The target is an ACT domain-containing protein from Candidatus Altarchaeota, with the sequence: MKIDMILQLKDVPGMLIRVLEPISSYGGNIISVTHSRGEKDSVSVHISFQIRDQSSLNLIKKALQKQKMHISEIRVEGKKYYTKKSLSFILVGHVIDTDIQDTIDRINTLGMVSDIDVVMPSPEQKSSVMMNVDIDERVNSDFVELVEKICREKKFLLIRSLD

The starting design is an 82-residue minibinder: PLTKKQEKRLAEIIKKVKKGLLNNETVEITIEEAEFLYELFEEFPDEFVEKEIERLLKGLPNPHVAPLLIKFVKPTVRNLHQ

The site lies mostly on the target's β-strands. Binder residues 27–29 pair with the backbone of target L158–L162, while a binder helix lays L68, K71 and F72 across the neighbouring strands. All structures and outcomes here are computed, and none has been checked by experiment. Each mutant is made from, and compared with, the best design so far, called the working design.

The first mutant combines V27->A, E28->H and L68->F. V27 pairs with target L158 and R160, E28 forms a salt bridge with target R160, and L68 sits among target I90, V119 and M130. The mutant ranks worse. It cannot be placed reliably on the target, so no contacts identify the replacement responsible.

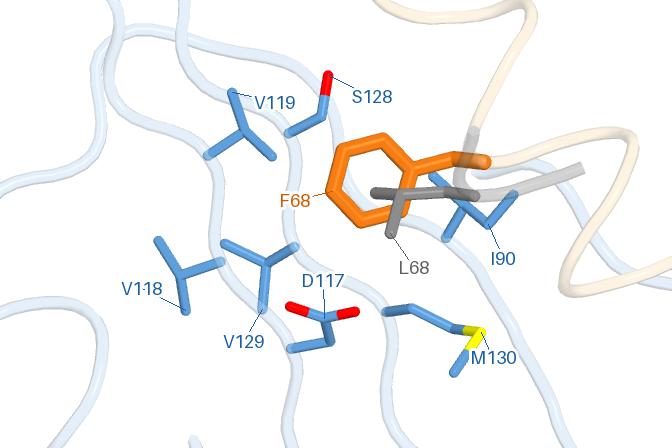
L68->F near target I90, V119 and M130, with the old side chain gray, the new one orange and target residues blue. In every panel, a dashed line is a polar contact in that particular model; some don't hold up in repeat predictions, and the text doesn't count them.

N62->A shortens a loop residue that grazes target Q125 and K126. The ranking is essentially unchanged, and the starting design stays. Alanine brushes target V92, and binder I29 and H64 gain hydrogen bonds, so the asparagine seems to contribute little in this pose.

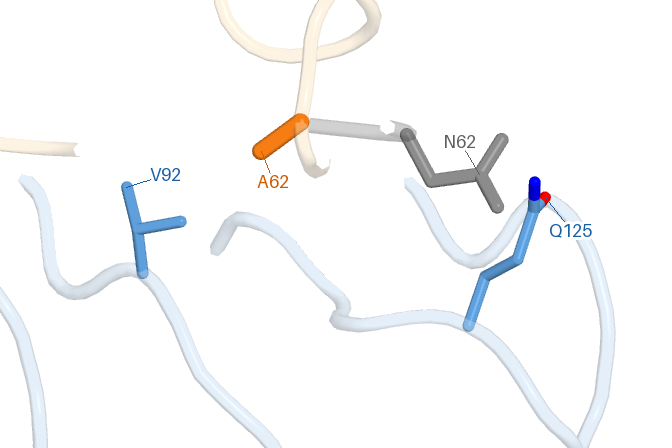
N62->A beside target V92 and Q125.

E28->P replaces the strand residue that lies against target R160 and L162. The predicted effect is negative, and no dependable pose emerges. Proline removes the charge that pairs with target R160 and fits β-strands poorly; either could account for the result.

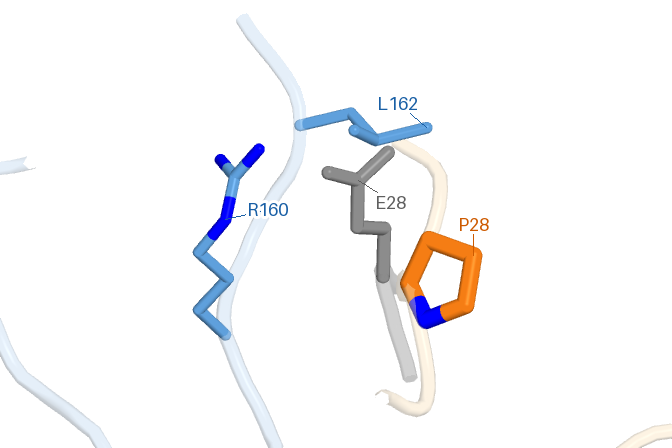
E28->P beside target R160 and L162.

V65->P, K71->V and F72->L all fall in the interface helix. V65 lightly touches target V92, S128 and I159, K71 forms a salt bridge with target D117, and F72 covers target S88–I90, R160 and S161. This mutant ranks far worse, with its placement uncertain. A helix distorted by proline, a missing charge and a smaller hydrophobic side chain are all plausible causes.

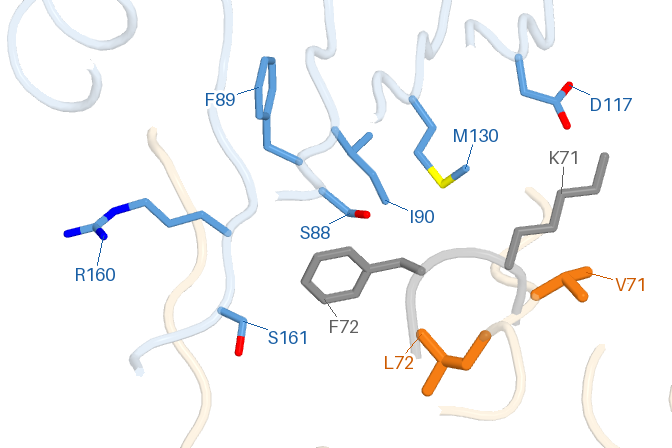
F72->L and K71->V laid onto the earlier pose, near target I90, D117 and M130.

F72->N alone exchanges the ring covering target S88–I90 for a small amide. The mutant ranks worse and has no convincing pose. Asparagine probably lacks the nonpolar area needed to span this patch.

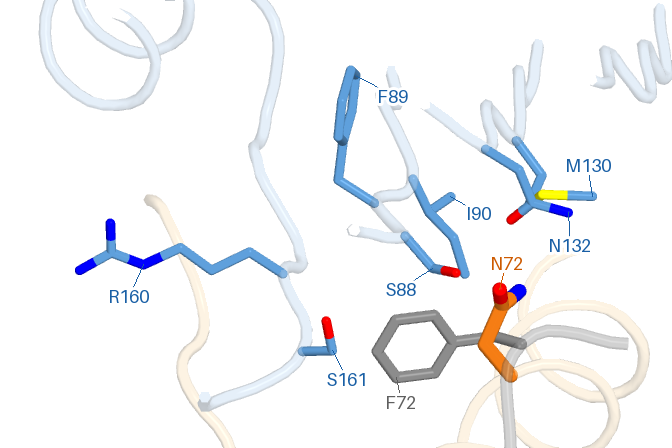
F72->N among target S88, F89, I90 and R160.

In N62->K, P63->L and L68->H, the first two positions have little or no target contact, whereas L68 nestles against target I90, V119 and M130. The predicted effect is negative, and the complex is poorly defined. A polar ring may suit that largely hydrophobic patch badly, although its effect is not isolated.

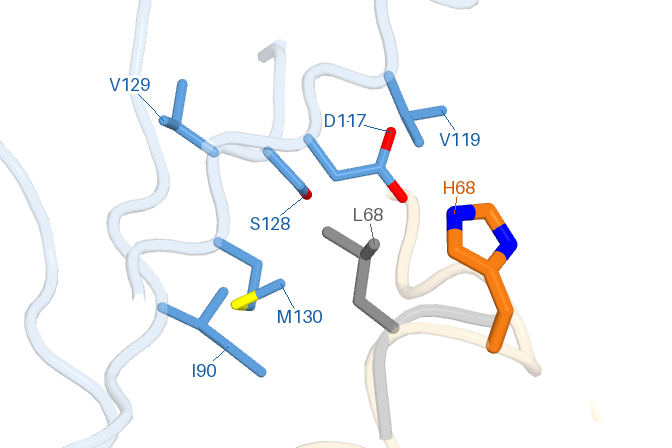
L68->H among target I90, D117, V119 and M130.

V49->N alters a loop residue with no consistent target contact. The mutant ranks far better and becomes the working design. N49 also stays clear of the target, but binder N62 now rests on target V92 and K126, and binder V65 on target S128. Direct contacts at position 49 do not explain the gain; an indirect effect on the binder's fold or pose is possible.

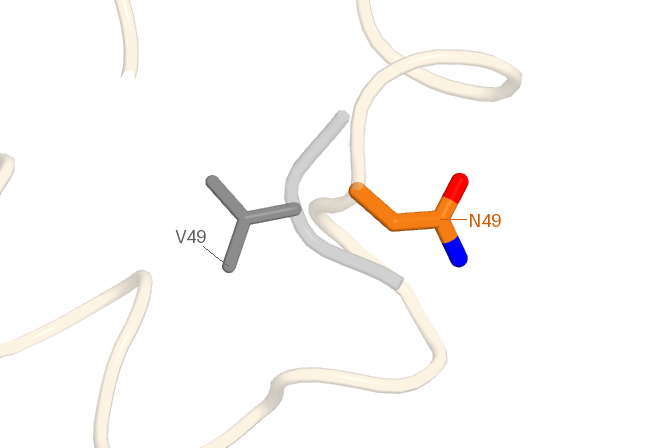
V49->N with the old binder laid onto the new pose and no target residue close enough to draw.

The next mutant carries L21->V, H64->E and L69->M. L21 now only skims target L157, and L69 meets target I159. H64 lies against target V119 and P121 and hydrogen-bonds to target S128 and the K126 backbone. The predicted effect is strongly negative. V21 and M69 contact the same partners, but E64 retains only glancing contacts, and binder N62 and V65 lose some of their new packing. Loss of the histidine is the likeliest cause, though it is not tested alone.

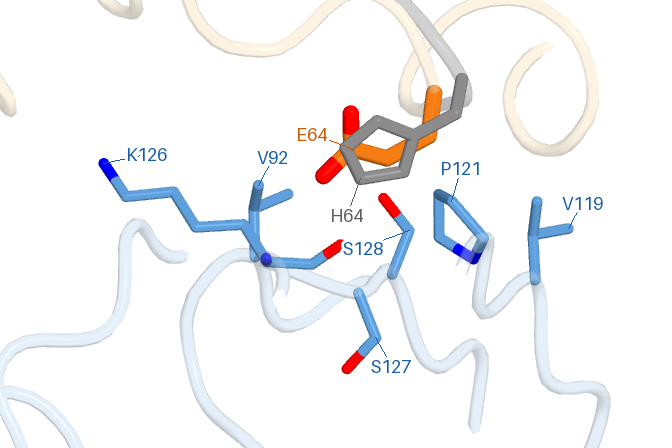
H64->E near target V119, P121, K126 and S128.

V27->Y, N79->W and Q82->H introduce three rings. V27 packs against target I159, N79 hydrogen-bonds to the backbone of target S86, and Q82 scarcely reaches target Q8 and S72. The result ranks far worse and yields no trustworthy pose. Crowding by tyrosine or tryptophan is conceivable, but there are no contacts to confirm it.

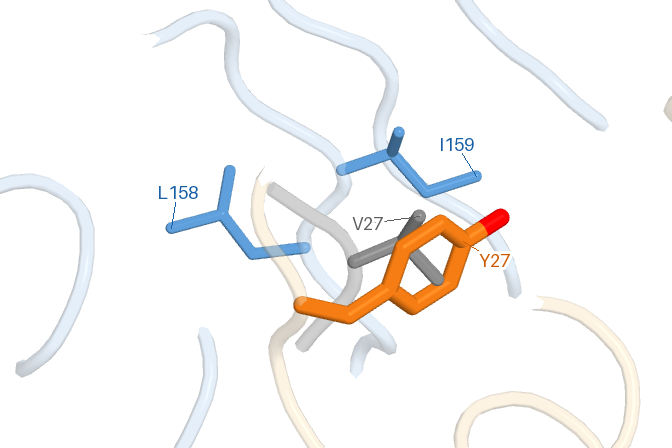
V27->Y beside target L158 and I159.

V27->L, I29->F and A34->L enlarge three hydrophobic residues. V27 and I29 pair with the backbone of target L158, R160 and L162, while A34 makes no lasting target contact. The predicted effect is positive, and all three are carried forward. Strand pairing persists, F29 reaches target I159 and L34 reaches target S161. This added packing may outweigh two apparent costs: binder K71 leaves target M130, and binder E28 lies near the similarly charged target E148.

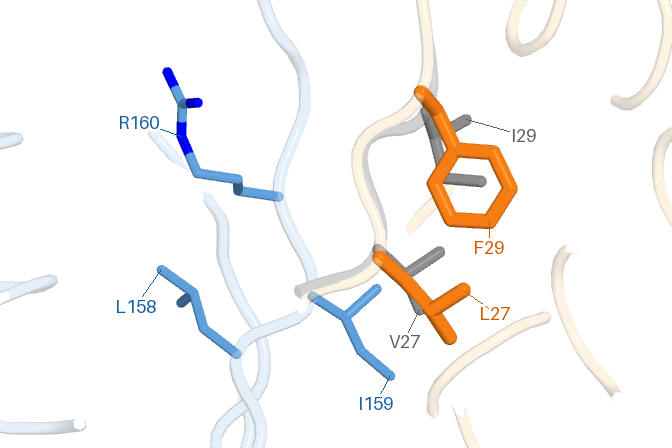
I29->F and V27->L along target L158, I159 and R160.

F29->M, N62->A and V65->L come together. F29 rests on target I159, N62 on target V92 and K126, and V65 on target V92 and S128. The mutant ranks worse. M29 keeps the backbone pairing but loses target I159, A62 only grazes target V92, and L65 shifts to target I90 and I159. Binder H64 also loses its bond to target K126, suggesting that both the strand packing and the start of the helix suffer.

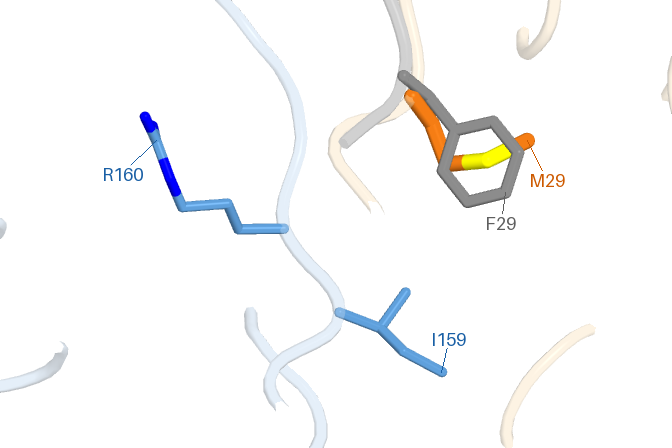
F29->M beside target I159 and R160.

Another mutant joins L27->V, P75->A and N79->R. L27 contacts target I159, P75 brushes target S88 and M130, and N79 bonds to target S86. It ranks better and becomes the working design. Contacts at positions 27 and 75 are unchanged, whereas R79 lies along target S86 and L87 and hydrogen-bonds to target S88 and N132. Binder K71 also regains target M130. Arginine's longer reach is a plausible explanation, although the credit belongs to the set.

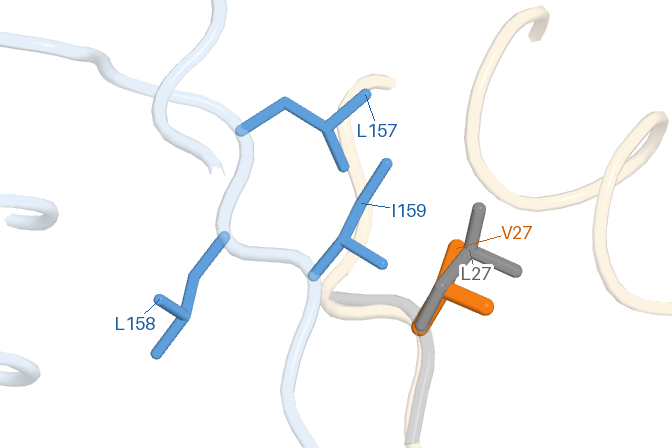
L27->V beside target L157, L158 and I159.

V27->L, A75->G and R79->E revisit these positions, where V27 meets target I159, A75 skims target S88 and M130, and R79 bonds to target S88 and N132. Here the predicted effect is negative. L27 preserves the strand contacts, G75 loses touch, and E79 keeps only target S86. The lost hydrogen bonds probably matter, and glycine may also loosen the helix.

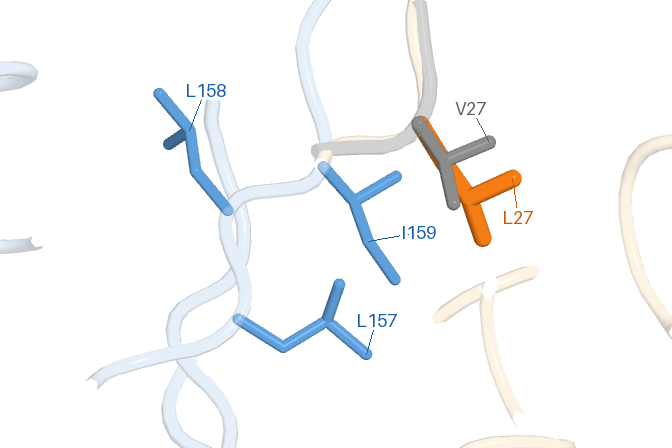
V27->L beside target L157, L158 and I159.

T26->V, E28->F and N62->L make three polar residues hydrophobic. T26 touches target L158, E28 pairs with target R160 near E148, and N62 rests on target V92 and K126. The combination ranks worse. V26 and F28 keep their packing, but the salt bridge disappears, L62 makes only slight contact, and binder L34 leaves target S161. Any relief of repulsion from target E148 appears insufficient to offset these losses.

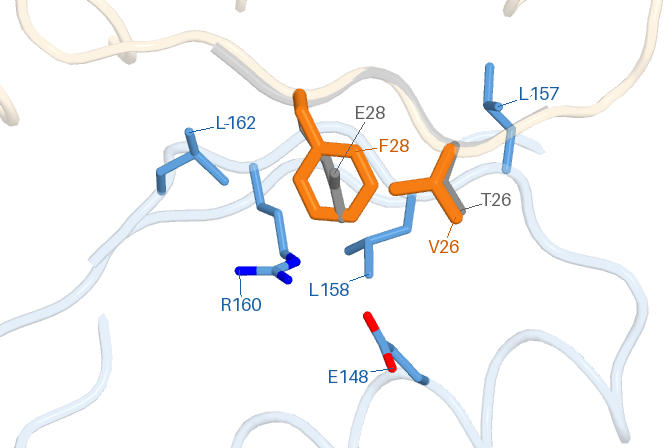
E28->F and T26->V near target E148, L158, R160 and L162.

R79->K exchanges the arginine bonded to target S88 and N132 for another long, basic residue. The predicted effect is neutral, and arginine is retained. Lysine hydrogen-bonds to the same partners, which suggests that a donor with enough reach suffices here.

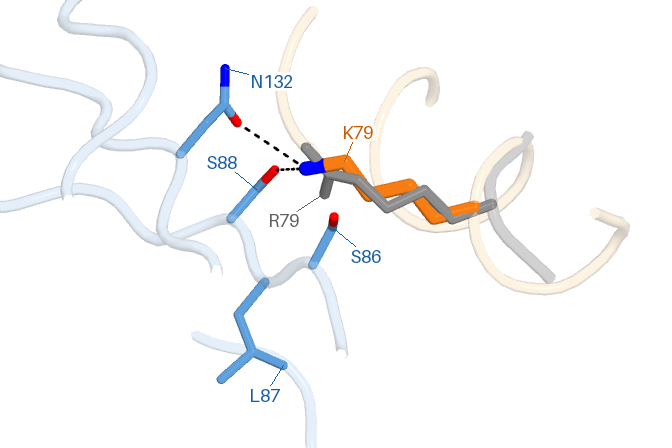
R79->K near target S86, L87, S88 and N132.

E28->M, F72->E and R79->W replace the salt-bridge partner of target R160, the ring over target S88–I90, and the donor to target S88 and N132. The mutant ranks far worse. M28 still packs but forms no salt bridge, E72 keeps only target S88 and I90, and W79 lies on target K85 and S86 without hydrogen bonds. A charge against hydrophobic target I90 is probably costly, though all three replacements may contribute.

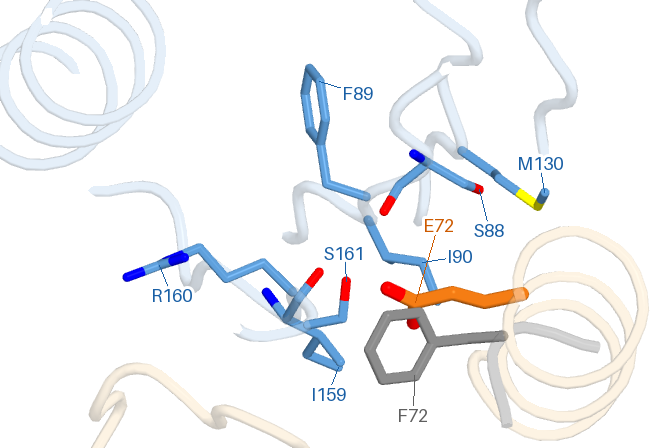
F72->E among target S88, F89, I90, R160 and S161.

The best design overall carries I29->F, A34->L, V49->N, P75->A and N79->R, with valine restored at position 27. It ranks far better than the start, and its interface is predicted with confidence. Its sequence is: PLTKKQEKRLAEIIKKVKKGLLNNETVEFTIEELEFLYELFEEFPDEFNEKEIERLLKGLPNPHVAPLLIKFVKATVRRLHQ

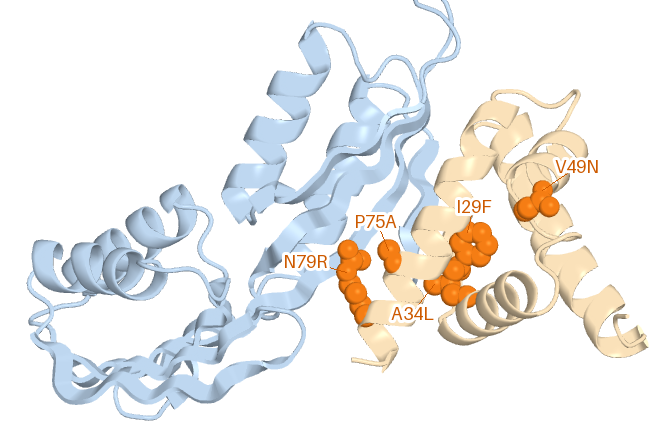
The final complex, with the target pale blue, the binder pale orange and the side chains that differ from the start as orange spheres.

Against this target, the predictions favor a binder strand paired with target L158–L162. It carries valine or leucine at 27 and phenylalanine at 29 against target I159, with glutamate at 28 facing target R160, and leucine at 34 nearby on target S161. On the helix they favor leucine at 68 and phenylalanine at 72 over the patch around target I90. Polar binder residues flank this core: N62 against target V92 and K126, H64 bonded to target K126 and S128, K71 paired with target D117, and arginine or lysine at 79 reaching target S88 and N132. Away from the interface, asparagine is strongly preferred to valine at binder position 49.

The predictions disfavor proline in the binder's pairing strand and a small polar residue at 72. With less certainty, because the evidence comes from combined replacements, they also disfavor glutamate at 64, 72 or 79, proline at 65, and bulky rings at 27, 68 or 79.